Q: The target is an AbiEi antitoxin C-terminal domain-containing protein from Bacteroidales: MCIEDQLKKNGFVSTQGLTDWQEQQLQASVRKGEAMRLKNGVYAHIDALAGTMVDIRLIVPNGILCLWSAWSVYNLTTQIPNAYYVAIKRSRKVVLPEYPEFQLIYQSDKLLSIGATRKEIQGYDVPIFDVERSVCDVVKYRNKAGIDVMAEVLQAYLKRPDKNISLLMDYASKLRIRNTLNHYLEAWL

The starting design is an 85-residue minibinder: HDDDDDDDEKKKKKAKKIIKKLQKINKSLRKIFVKGLLEAKKLKDAYGLSDKQVKAIKKVLREIHRFFEKKINKMKRKQRKKLLQ

Here is the predicted structure of the unmutated complex.
Amino acid sequence: MCIEDQLKKNGFVSTQGLTDWQEQQLQASVRKGEAMRLKNGVYAHIDALAGTMVDIRLIVPNGILCLWSAWSVYNLTTQIPNAYYVAIKRSRKVVLPEYPEFQLIYQSDKLLSIGATRKEIQGYDVPIFDVERSVCDVVKYRNKAGIDVMAEVLQAYLKRPDKNISLLMDYASKLRIRNTLNHYLEAWL
Amino acid sequence: HDDDDDDDEKKKKKAKKIIKKLQKINKSLRKIFVKGLLEAKKLKDAYGLSDKQVKAIKKVLREIHRFFEKKINKMKRKQRKKLLQ
């Protein structure tokens, strides 16, 4: 399979390990308007950039999808994210592409491990916080999200048949927001 | 008594169909915008535009794309609310 066919099939390609000829083929696709160079070493097919999900692992190495992006994946809010929200290690410096738009959420290694999982979304293997961690995050980041979004996410979560309150409270303790979470659950439920 | 559930399923099915159509429009708009960004870069190489001039062109393209995407997303959110009740 040539690199242009691989780009069209997979949507995103790293130039790591590619020959000069293969990278020239990618550059030719960009000149034809069929691809975009997102950043050094990363190319995307134009059809993939039109989709609702992108290859987070390739664009933001070791990043974890979070906040509005995760809430949208889990149908916890009607709000549509205006960027890809990605949690990364505090010490990491990541070059972001001009398009699509990313919002980086810096966290310690300890917090990054809480509820970290993977989910297949539109053919991509997406690092993402699980449902319970994503719900805890609406409380942790309530000043950023706002009261209306927090209420929407909490109420939507409690309606889920697959909810795991024990796990939710365990995460809330580790994130040091257990008392705050209980306060809002008691006030709104 | 369950004919009300059937009506709800029809409303959700219609909402999903409309969301899918609106997403197709968004995909088309995103492709136009991305192609516009690529063309703006070519203008620098082909006609000697300054970095400042190319940045200004890209800014206009972003504003136009943002305007239409906002309108489409407002419509999508309206339909998405029907699915979440």

How does it sit on the target?

A: All structures and binding effects here are computed predictions, not measurements. On the binder's first helix, Val34 nestles among target Met36, Ile46, Leu49 and Tyr99, flanked by binder Phe33, Leu37 and Leu38. On the second, Lys58 and Arg62 form salt bridges with target Glu98, while the far end lies along the target loop from Asn75 to Ile80. This design is the first reference, and any trial that improves on the reference replaces it.

Q: What does R80S do?

A: It is predicted to destabilize the complex. Binder Arg80, late in the second helix, hydrogen-bonds to target Ser72 and Asn75 and rests against Thr78. Serine keeps only the Thr78 contact, and binder Lys81 and Leu84 lose packing on that loop, suggesting that serine is too short to hold this end in place.

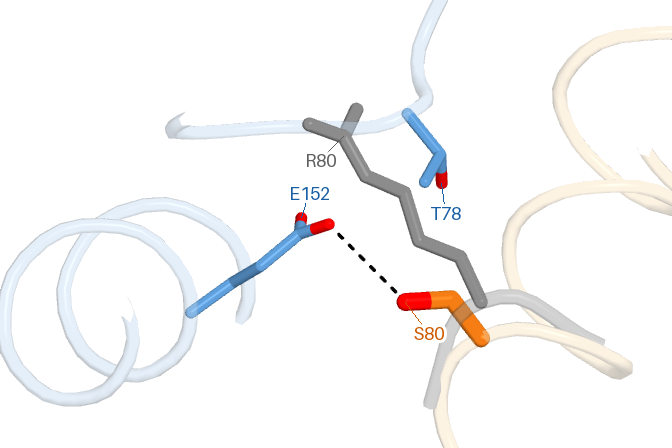
R80S near target Thr78 and Glu152, with the old side chain in gray, the new in orange and target residues in blue. The close-ups each come from a single predicted structure, whose polar contacts are dashed; only those that persist from model to model count as bonds in the text.

Q: And N73T with L84F?

A: The pair scores below the reference. In the second helix, position 73 shifts from target Ile80 to Gln79, while phenylalanine at 84 leaves target Asn75, Thr77 and Thr78 for Ala156 and Lys159. Leaving the loop may be costly, but neither substitution is tested alone.

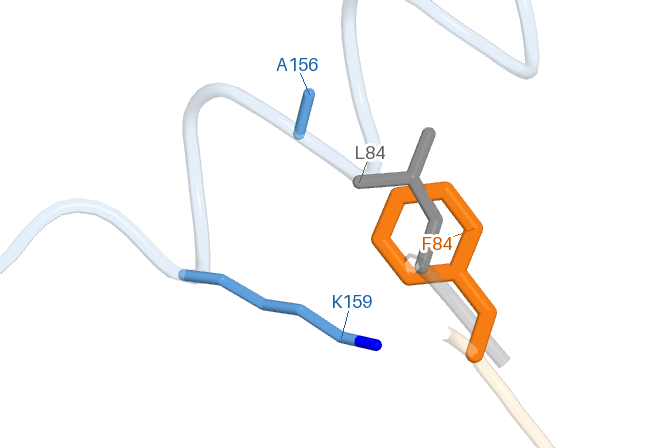
L84F with target Ala156 and Lys159.

Q: What about K27V, in the first helix?

A: This design is predicted to bind more tightly and becomes the reference. Both side chains touch target Ala50, and a compact, uncharged valine may suit that small nonpolar residue better. Binder Arg80 also loses its hydrogen bonds to the side chains of target Ser72 and Asn75, so these appear dispensable.

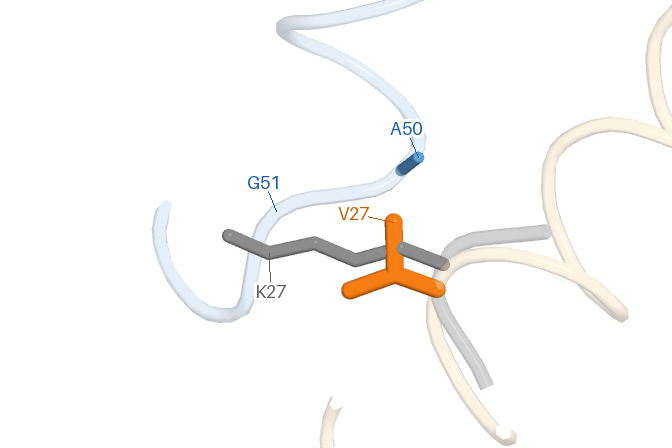
K27V beside target Ala50 and Gly51.

Q: How do R66A and N73M fare together?

A: They are inferior by the score. Alanine removes the salt bridge from binder Arg66, in the second helix, to target Glu101, while methionine meets target Ile80 as asparagine does. The lost charge pair is a plausible cause, though the trial cannot separate the substitutions.

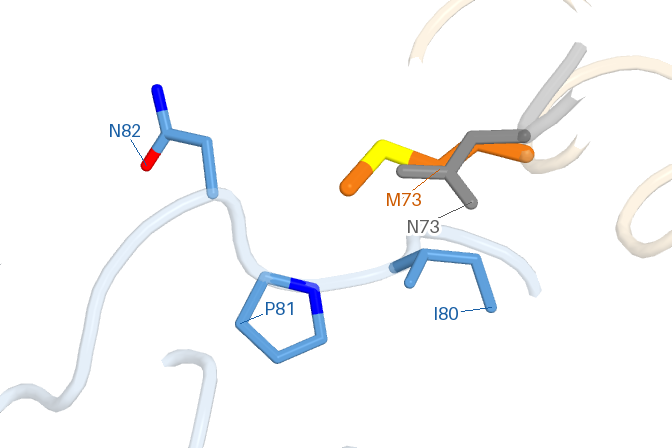
N73M with target Ile80, Pro81 and Asn82.

Q: What happens with R80K?

A: It is predicted to stabilize the complex and is carried forward with K27V. In the reference, binder Arg80 hydrogen-bonds to the backbone of target Thr77 and touches Thr78; lysine retains only the latter contact. The contacts do not explain the gain, but alongside the serine result it suggests that a long, positive side chain suits this position.

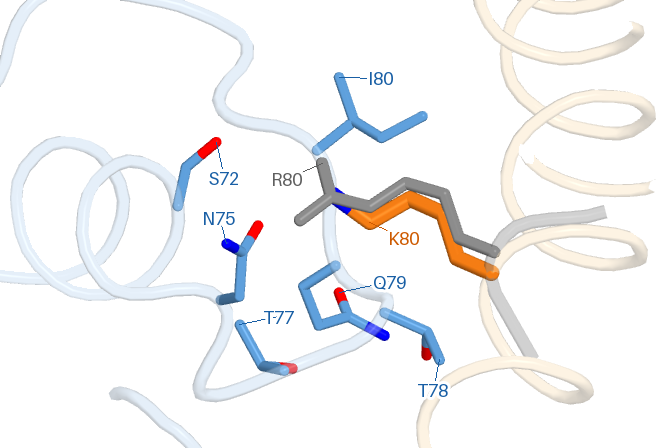
R80K near target Ser72, Asn75, Thr77 and Thr78.

Q: And R30N combined with L84M?

A: The combination scores above the reference, and both are kept. In the first helix, Asn30 preserves arginine's hydrogen bond to the backbone of target Ala50, gives up the one to Gly51 and adds one to target Tyr99. Binder Met84 stays against target Thr77 and Thr78, exchanging Glu152 and Lys159 for Leu76. Nearby, binder Arg77 and Lys80 gain hydrogen bonds to that loop. A short amide may fit well beside the tyrosine, and flexible methionine may follow the loop better, but neither can be credited alone.

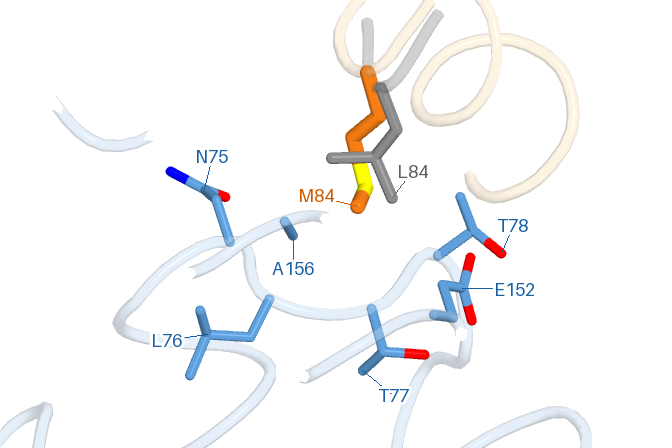
L84M with target Leu76, Thr77, Thr78 and Glu152.

Q: What comes of V34R with R62W?

A: This trial scores far below the reference. Beforehand, binder Val34 fills the target's hydrophobic patch, and Arg62 only grazes target Glu98. Afterward, the binder cannot be placed reliably, so its new contacts are unknown. Forcing a long, charged arginine into the patch could be responsible, although tryptophan may contribute.

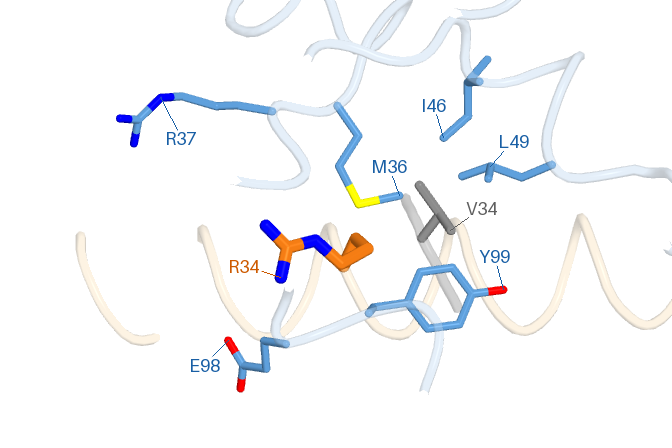
V34R with target Met36, Ile46, Leu49 and Tyr99.

Q: And V34D alone?

A: It is predicted to bind far more weakly. Aspartate still meets target Ile46, Leu49 and Tyr99, even hydrogen-bonding to the tyrosine, but loses Met36. Binder Asn30 loses its hydrogen bond to target Tyr99, and binder Phe33 its packing there. Burying a charge among nonpolar side chains probably costs much more than the new bond repays.

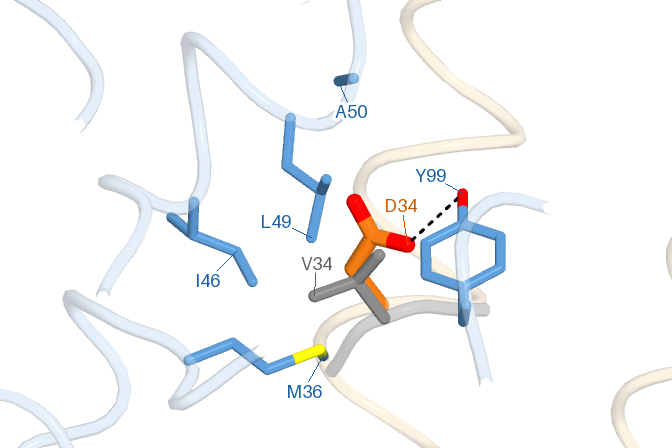
V34D among target Met36, Ile46, Leu49 and Tyr99.

Q: What does R62K change?

A: The score is essentially unchanged, so Arg62 stays. Either side chain merely brushes target Glu98 from the second helix, and the positive charge is conserved.

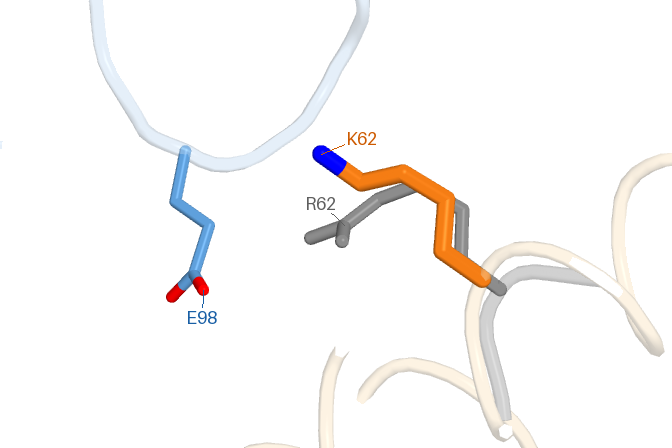
R62K near target Glu98.

Q: How about R77K, further along that helix?

A: It scores level with the reference and is not adopted. Lysine remains against target Thr78 but lacks arginine's hydrogen bond to it and its contact with Gln79. Those interactions seem to add little.

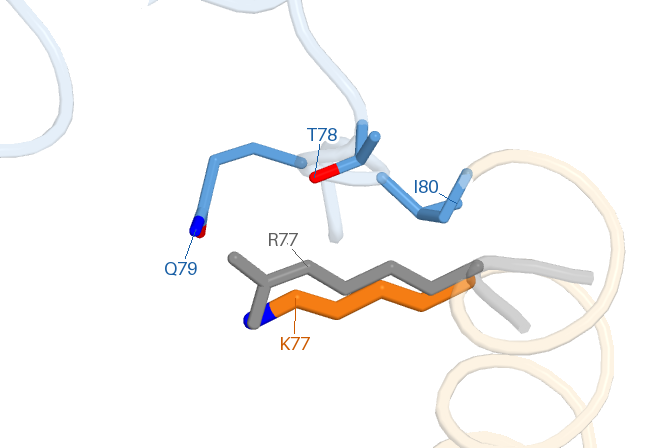
R77K with target Thr78, Gln79 and Ile80.

Q: What is the effect of D5T?

A: Predicted binding is about the same, and the reference stands. Position 5 lies at the start of the first helix, where neither aspartate nor threonine makes lasting contact with the target.

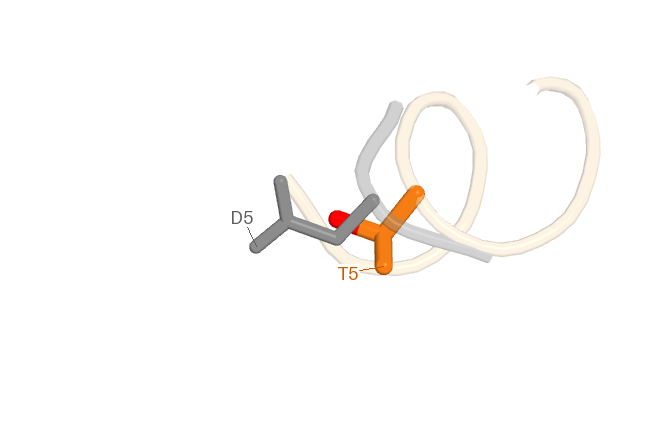
D5T, with no target residue close enough to draw.

Q: And R66K together with K78E?

A: The pair is neither superior nor inferior by the score, and is set aside. Binder Lys66 maintains the salt bridge to target Glu101, consistent with charge mattering more than shape there. Position 78, also in the second helix, has no persistent target contact with either charge.

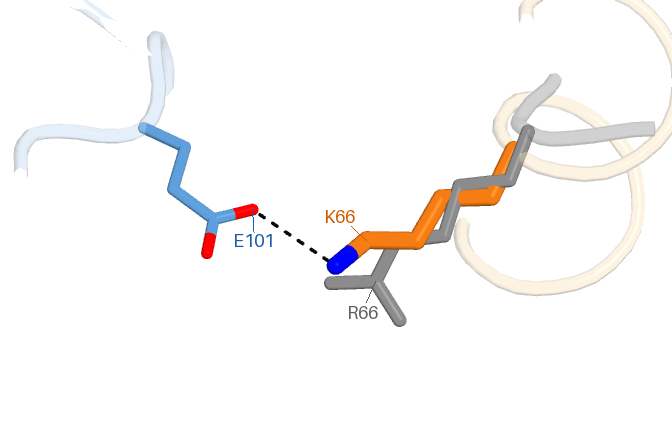
R66K with target Glu101.

Q: What about L38W with R77H?

A: Predicted stability hardly moves, so neither is retained. Binder Trp38 keeps target Gly33 and hydrogen-bonds to the backbone of Val30, but gives up leucine's contacts with Met36 and Ile46. Binder Leu37 also loses target Met36. At 77, histidine hydrogen-bonds to both the backbone and side chain of target Thr78 while losing Gln79. Gains and losses may cancel.

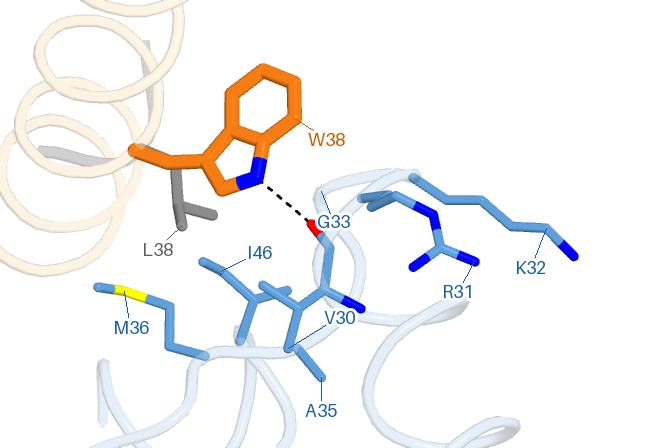
L38W near target Val30, Gly33, Met36 and Ile46.

Q: How does K42R with N73H compare?

A: It roughly ties with the reference, which stays. In the first helix, Lys42 only skims target Arg31, and arginine finds no steady partner. Binder His73 keeps target Ile80 and adds Asn82, while binder Val34 loses target Met36, with no evident net benefit.

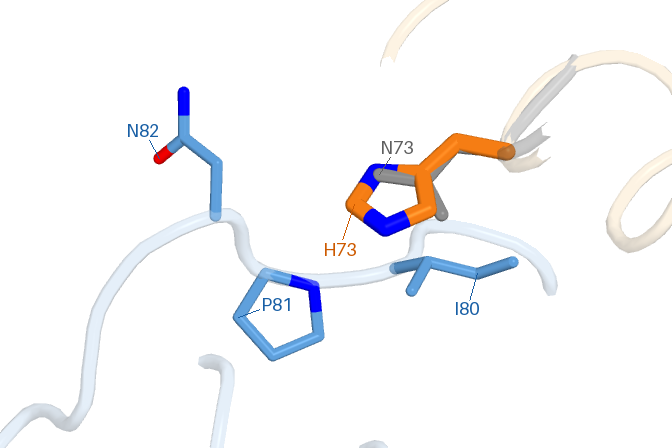
N73H beside target Ile80, Pro81 and Asn82.

Q: And D4N?

A: It makes no appreciable difference to the score and is left out. The substitution removes a negative charge near the binder's N-terminus, where neither side chain engages the target consistently.

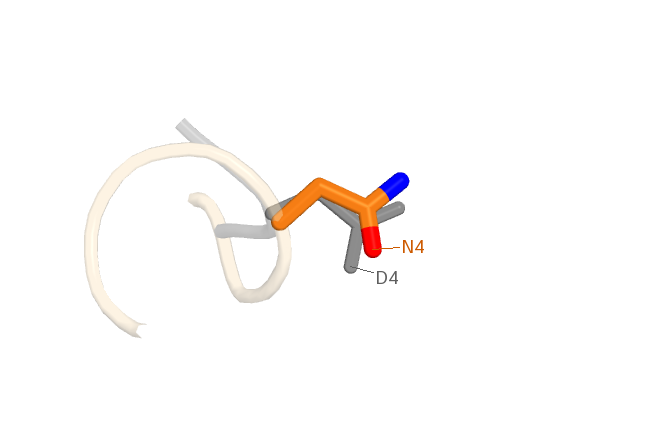
D4N, with no target residue within drawing range.

Q: Which design is best overall?

A: The one carrying K27V, R30N, R80K and L84M, which scores far above the start and has a confidently predicted interface: HDDDDDDDEKKKKKAKKIIKKLQKINVSLNKIFVKGLLEAKKLKDAYGLSDKQVKAIKKVLREIHRFFEKKINKMKRKQKKKLMQ

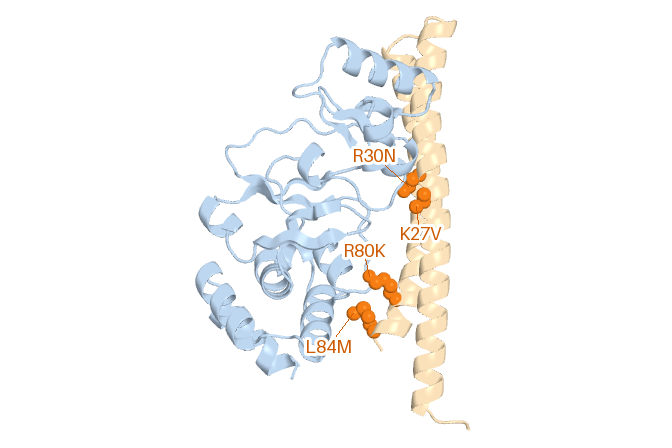
The final complex, with the target in pale blue, the binder in pale orange and the substituted side chains as orange spheres.

Q: What does this target want from a binder?

A: The predictions favor a nonpolar core on the first helix, with valine at 34 against target Met36, Ile46, Leu49 and Tyr99, surrounded by binder Phe33, Leu37 and Leu38. Beside target Ala50, they prefer valine to lysine at 27.

On the second helix, they favor lysine at 80 against the target's Thr77 and Thr78, and probably a positive charge at 66 facing target Glu101. Asparagine at 30, bonding to target Tyr99, and methionine at 84, lying along the loop, are favored as a pair.

Above all, the predictions argue against a charge at 34. They also disfavor serine at 80 and, less certainly, alanine at 66 or phenylalanine at 84. Exchanging arginine for lysine at 62 or 77, or altering the binder's N-terminal aspartates, is expected to change little.